Minibinder variants against a Myxococcales carboxymuconolactone decarboxylase-like protein

The target was a carboxymuconolactone decarboxylase-like domain-containing protein from Myxococcales.

Target sequence, possibly a single domain: MSRISIPTADTAPAATRPVLQTLQRKLGRVPNLYATIGHSPGALQSMLAWEEALSRSRTISRREREQLNLHVSELNGCGYCISAHSAIGKSLGLSEQDIEAARVGAGANARENAILALARRVVRTGGHGAGGELVRAREAGLSEAEVVDVIAAVSLRSFTNAVAVIAQTELDWPKAPALPEA

Starting minibinder sequence: SPDEEFAEEFMRKLNELLANPKEKNPKLLKEIEEMMAELRKIFEDDEIMDVFFAISYPQIEEYKAN

Folding the sequences together gives this model.
């Protein structure tokens, strides 16, 4: 049972209803988390616009974006978002091993590891003490735009993580498996 | 737009397939899989479409398993 209600067409704010209708047409259903965010039309519209803009910037790859999403969601303990981004990752062609590695912050090469390390620093400290991560990101070839987009992506994911964790949003994705024991 | 119309047609066909889960329809399934591959090319850098595929793909796989 969700601690923040999931709006319906009858209970959603008037400004949210066209957005939910568009999502219903495009997705075939509205994910519970998007509907929950839609209690605030501004938050929903801004989040969707920011997600789209970051995807279209093409600074970090879709694989790298989903690795980041999985790691940030794991660090923030968001079971809903771990499950959603596991489904997205599988749809993009990530193996179960790829998803498990990303959840614990391991990439396949120096660039991916640098992205994940920078993301982890932002989650853990808000960016304090990030000198080493920034050096490694630059050595791995990340541009200034890529560094800023990594930081932006962490902020976006942390927002949706926090909403889902506080709301205890009812899962409407296949449940992600438990990670293997260390 | 023509790309959005294609996505809507895909949804109609997918819903048709899923409405009759016990009915084997290999022609419609093949058509849906081909349309999905084309949609991935069209919407390569679209986060909402990534969510769309994450919803649709398991539904298609479940259909195939039954």
């Amino acid at each position: 049972m969700s601690r923040i209600s999931i709006p319906t067409a009858d209970t959603a704010p008037a400004a949210t209803r066209p957005v939910l209708q568009t999502l219903q047409r495009k997705l075939g259903r509205v994910p519970n988390l998007y509907a929950t965010i839609g209690h605030s039309p501004g938050a929903l519209q801004s989040m969707l616009a920011w997600e789209e803009a970051l995807s279209r910037s093409r600074t970090i790859s879709r694989r790298e974006r989903e690795q980041l999403n999985l790691h940030v969601s794991e660090l923030n303990g968001c079971g809903y978002c771990i499950s959603a981004h596991s489904a997205i990752g599988k749809s993009l062609g990530l193996s179960e091993q790829d998803i498990e590695a990303a959840r614990v912050g391991a990439g396949a090469n120096a660039r991916e590891n640098a992205i994940l390390a920078l993301a982890r620093r932002v989650v853990r400290t808000g960016g304090h003490g990030a000198g080493g991560e920034l050096v490694r990101a630059r050595e791995a070839g990340l541009s200034e735009a890529e560094v800023v987009d990594v930081i932006a992506a962490v902020s976006l994911r942390s927002f949706t993580n926090a909403v889902a964790v506080i709301a205890q949003t009812e899962l409407d994705w296949p449940k992600a498996p438990a990670l293997p024991e260390a | 737009s023509p790309d959005e119309e294609f996505a809507e047609e895909f949804m109609r066909k997918l819903n048709e397939l899923l409405a009759n889960p016990k009915e084997k329809n290999p022609k419609l399934l093949k058509e849906i899989e081909e349309m999905m591959a084309e949609l991935r090319k069209i919407f390569e850098d679209d986060e909402i479409m990534d969510v769309f595929f994450a919803i649709s793909y398991p539904q298609i796989e479940e259909y195939k398993a039954n």

All structures and effects on binding described here came from computational prediction, and none was measured in a laboratory.

The first design carried I55F, in helix 3 of the binder, and ranked about level with the starting sequence, which remained the template. Ile55 had rested against the target's Arg29 and Trp173, and the phenylalanine kept both while also reaching Pro31. Nearby contacts shifted too, including a new salt bridge from binder Glu47 to target Arg65. The site appeared to have room for an aromatic ring without rewarding it.

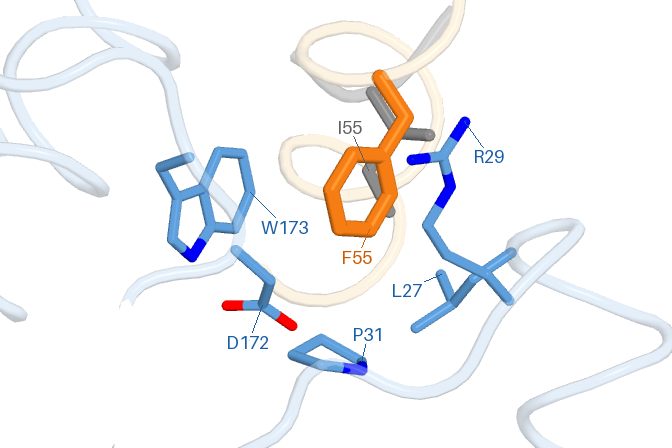
I55F near target Leu27, Arg29, Pro31 and Trp173, with the old side chain in gray, the new one in orange and target residues in blue. Dashes in these pictures mark polar contacts in a single prediction; the text counts only contacts that most of the models share.

With A54M, one position earlier in helix 3, predicted binding was weaker. The alanine had fitted against target Ala87, Ile88 and Trp173, whereas the methionine design could not be placed on the target with confidence. A long side chain probably did not fit where the helix lay so close to the target.

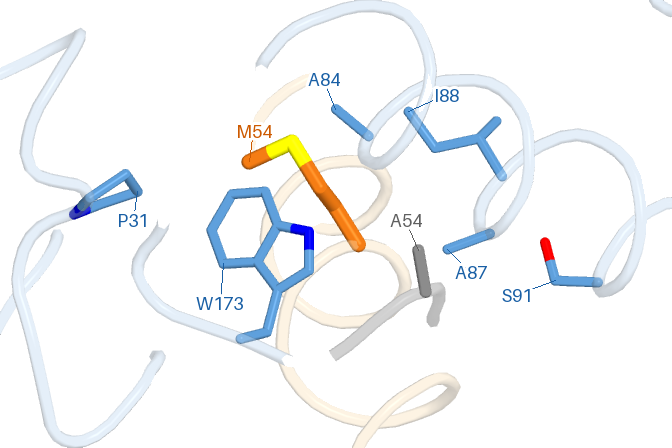
A54M beside target Ala84, Ala87, Ile88, Ser91 and Trp173.

E44D, in the binder loop leading into helix 3, left predicted affinity essentially unchanged and was not kept. Both glutamate and aspartate formed a backbone hydrogen bond to target Arg62, a contact that would depend little on side-chain length.

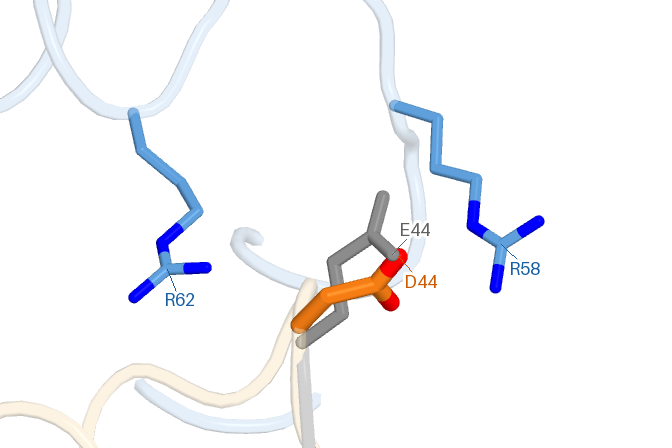
E44D with target Arg58 and Arg62.

The change N25D, in an earlier binder loop, made no real difference to the ranking. Neither residue stayed in contact with the target, so the added negative charge apparently had no partner there. The template kept Asn25.

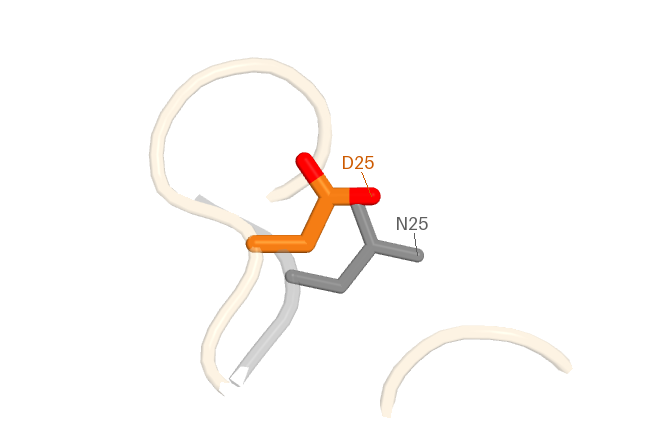
N25D, with no target residue near enough to be drawn.

R40W, in binder helix 2, was expected to hurt binding. Arg40 had hydrogen-bonded to both the side chain and the backbone of target Ser91, and with tryptophan no reliable arrangement of the complex emerged. The rigid indole may have been too bulky for this spot.

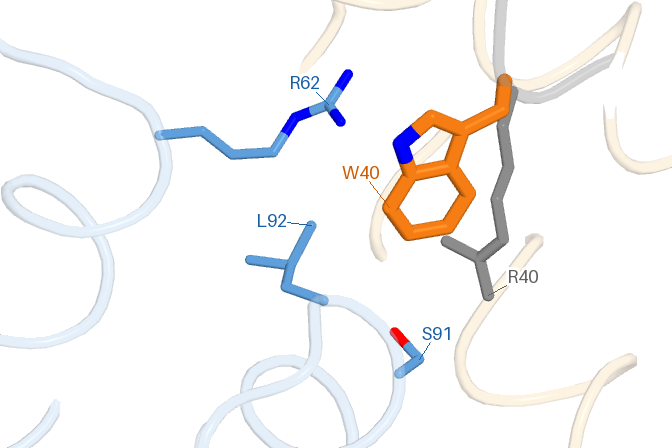
R40W next to target Arg62, Ser91 and Leu92.

Predicted affinity increased greatly with E47Y, near the start of helix 3, and this design became the template. Binder Glu47 had pressed against target Glu51 and lain close to Glu66, placing a negative charge among other negative charges. Tyr47 instead packed against target Glu51 and Arg65 and made a backbone hydrogen bond to Glu52. The likely benefit was relief of repulsion together with a broad, neutral ring for those long side chains to lie against.

The preceding binder loop also adjusted. Glu44 gained a salt bridge with target Arg58 and Asp45 a backbone hydrogen bond to target Ser55, although Asp46 came near the like charge of target Glu52.

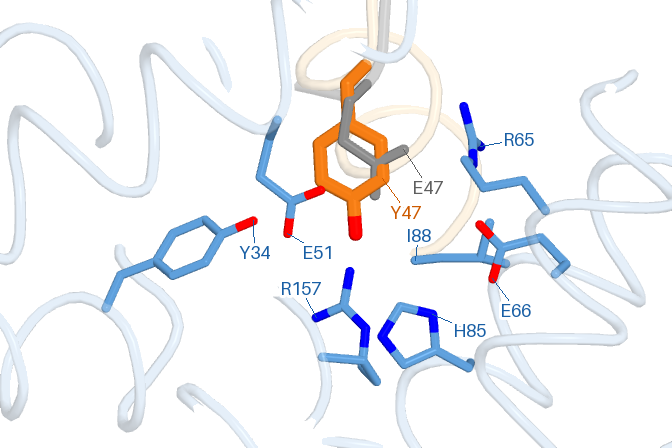
E47Y among target Tyr34, Glu51, Arg65, Glu66 and Arg157.

The design with R40I ranked higher than this new template and replaced it. Binder Arg40 had still bonded to target Ser91, but it also sat near the positive charge of target Arg62. Isoleucine gave up the Ser91 bonds and made a backbone hydrogen bond to Arg62. Along helix 3, Asp50 now touched target Leu92, Tyr57 met Lys90 and Pro58 met Pro174, while binder Glu44 and Phe53 lost backbone hydrogen bonds to Arg62 and Ser91, respectively. Less repulsion and broader packing plausibly outweighed the lost bonds.

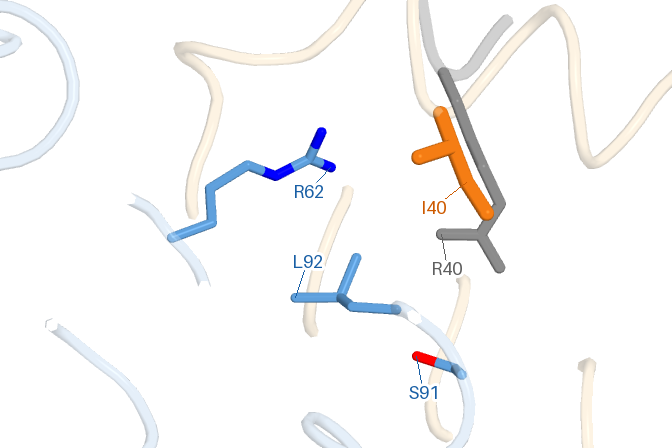
R40I with target Arg62, Ser91 and Leu92.

F43L, in the loop after helix 2, was inferior by the score, so Phe43 stayed. Phenylalanine and leucine each only grazed target Arg62, and the contacts did not explain the result. The ring may have helped support the binder's own fold.

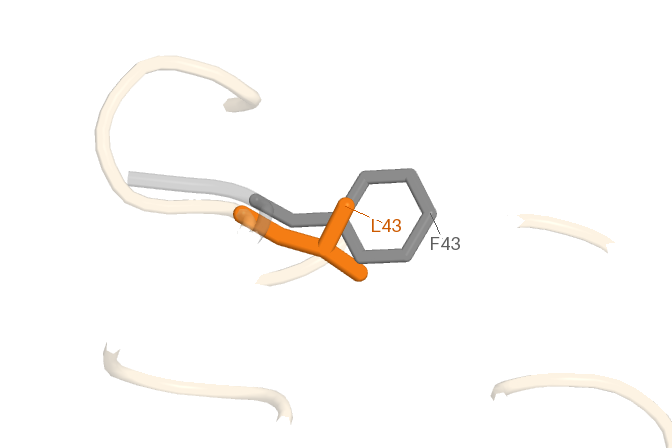
F43L, shown without target residues because none lies close enough.

Predicted affinity decreased when I40S was made in helix 2. Serine hydrogen-bonded to target Arg62, as the isoleucine had through its backbone, but binder Asp50 lost its contact with target Leu92. Taken with the arginine and tryptophan designs, this suggested that being uncharged was not enough at position 40, and that a medium-sized nonpolar side chain best supported the surrounding packing. Ile40 was retained.

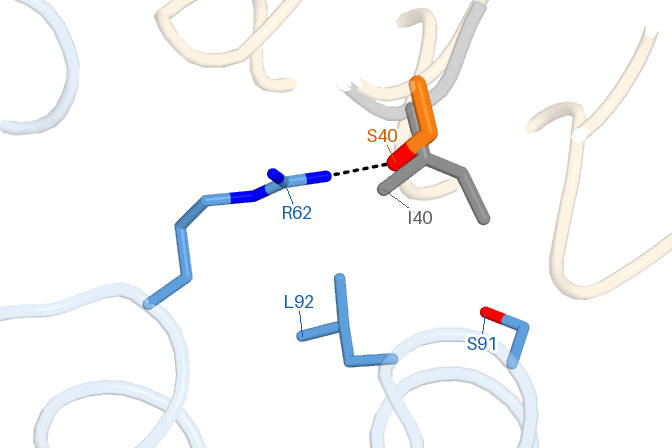
I40S beside target Arg62, Ser91 and Leu92.

E44D was then made on the template containing Ile40 and Tyr47, and predicted binding stayed about the same. Aspartate preserved the glutamate's salt bridge with target Arg58, so either acid seemed able to serve. A hydrogen bond also appeared between binder Tyr47 and target Arg157, without evident benefit. The change was not carried forward.

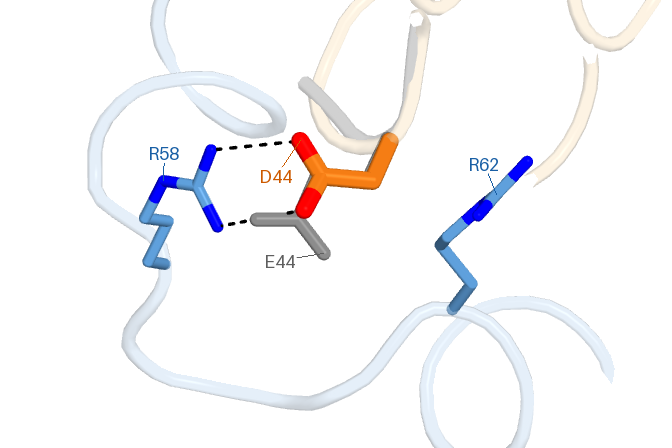
E44D in the Ile40 and Tyr47 background, near target Arg58 and Arg62.

A54G, in helix 3, gave stronger predicted binding and entered the template. Where the alanine had packed against target Ala87, Ile88 and Trp173, glycine only brushed these residues and Ser91. Glycine usually destabilizes a helix, but here even a methyl group may have crowded the target, a reading consistent with the methionine result. Binder Asp50 lost a salt bridge with target Arg65, and Tyr47 gained the hydrogen bond to Arg157. That bond had also appeared in the preceding design, so it was unlikely to account for the gain alone.

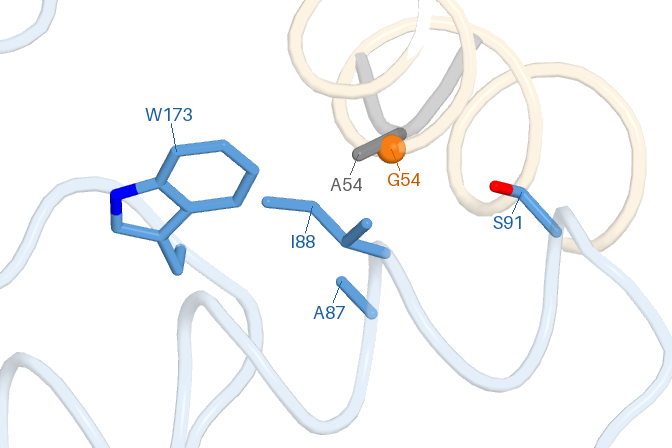
A54G facing target Ala87, Ile88, Ser91 and Trp173.

Farther along helix 3, Q59I was expected neither to help nor to hurt, and it was left out. Neither side chain had a lasting contact with the target. Elsewhere, binder Met36 gained packing against target Ser91 and binder Ile48 a backbone hydrogen bond to target Glu52, with no apparent effect on the ranking.

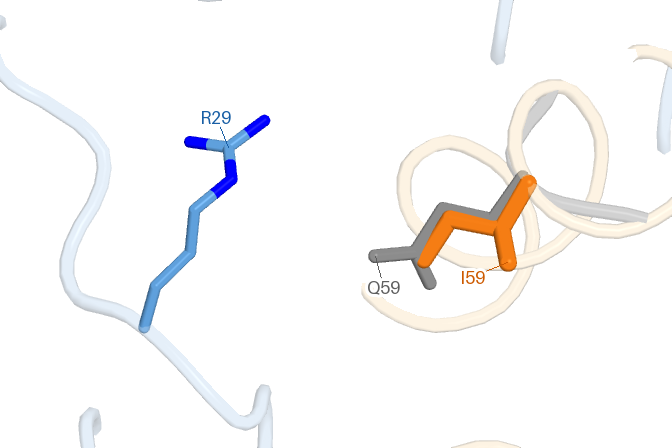
Q59I with target Arg29.

The G54F design ranked far lower than the template. Glycine had lain lightly against target Ala87, Ile88, Ser91 and Trp173, but with phenylalanine the binder's position on the target became uncertain. As with methionine, the simplest inference was that a large side chain kept helix 3 from seating.

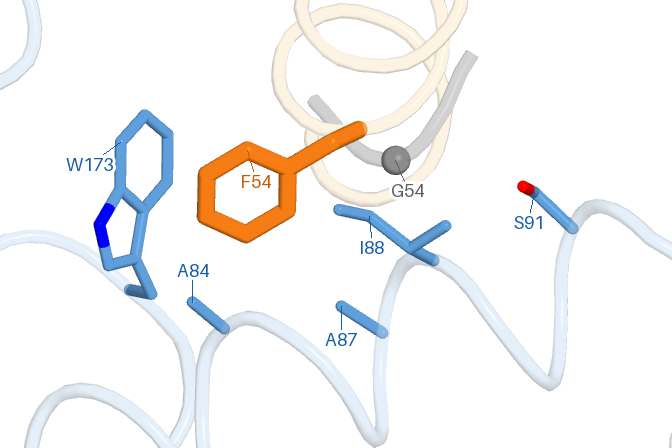
G54F beside target Ala84, Ala87, Ile88, Ser91 and Trp173.

Predicted binding was much weaker with the loop change F43R. Arginine, like the phenylalanine, had only marginal contact with target Arg62. Binder Ile40 gained packing against target Leu92 and Asp50 recovered its salt bridge with Arg65, so the contacts offered no clear cause. Since leucine had also ranked lower, the aromatic ring probably mattered within the binder, and a positive charge near Arg62 may have added to the cost.

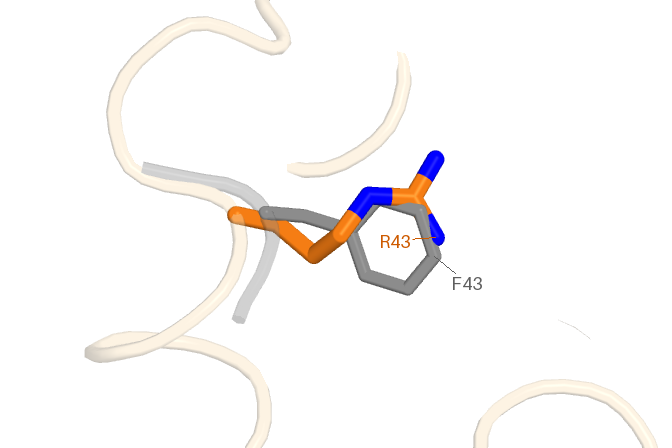
F43R, with no target residue within drawing distance.

D45S, in the same loop, was about equal by the score, and the template stood. Asp45 had lain against target Arg56 and Arg58, forming a salt bridge with the latter and a backbone hydrogen bond to Ser55. Serine kept the backbone bond and hydrogen-bonded to Arg58, while binder Asp50 again paired with target Arg65. These polar contacts may have made up for the missing charge.

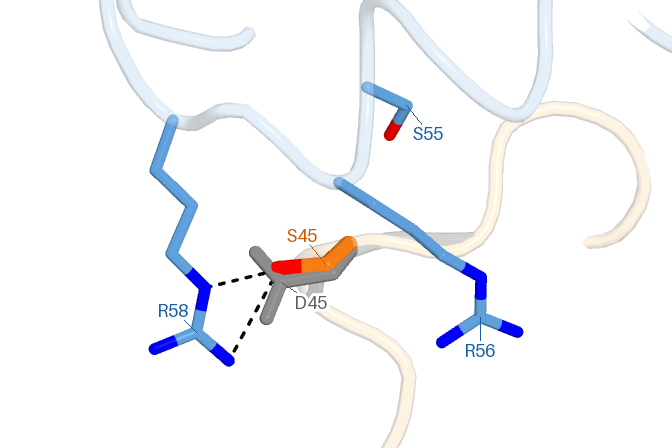
D45S near target Ser55, Arg56 and Arg58.

The best design overall combined R40I, E47Y and A54G. It ranked far higher than the starting sequence, and its interface was predicted with confidence.

Final minibinder sequence: SPDEEFAEEFMRKLNELLANPKEKNPKLLKEIEEMMAELIKIFEDDYIMDVFFGISYPQIEEYKAN

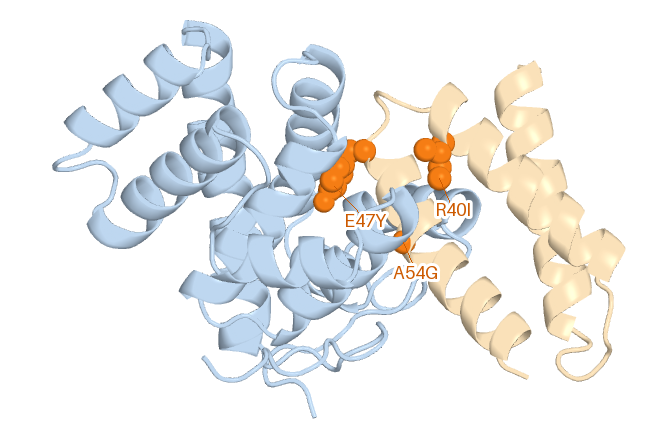
The whole final complex, with the target in pale blue, the binder in pale orange and the changes R40I, E47Y and A54G as orange spheres.

The predictions favored a binder that laid helix 3 closely along the target. Its nonpolar Ile48, Val51, Phe52 and Ile55 together covered a surface formed by target Leu23, Leu27, Arg29, Tyr34 and Trp173. Of these binder positions only 55 was varied, and phenylalanine served about as well as isoleucine. Binder Asp50 paired with target Arg62, and Tyr57 and Pro58 extended the interface to target Lys90, Ser91 and Pro174. The binder's acidic loop at positions 44 to 46 met target Ser55, Arg56 and Arg58, and it tolerated aspartate at 44 or serine at 45. Changes at positions 25 and 59, which lacked steady contacts, mattered little.

The largest predicted gain came from tyrosine in place of an acid at binder position 47, near target Glu51 and Glu66. The predictions also favored glycine at 54, a medium-sized nonpolar residue such as isoleucine at 40, and keeping phenylalanine at 43. They disfavored glutamate at 47, bulk at 54, leucine or arginine at 43, and a positively charged, very large or small polar side chain at 40.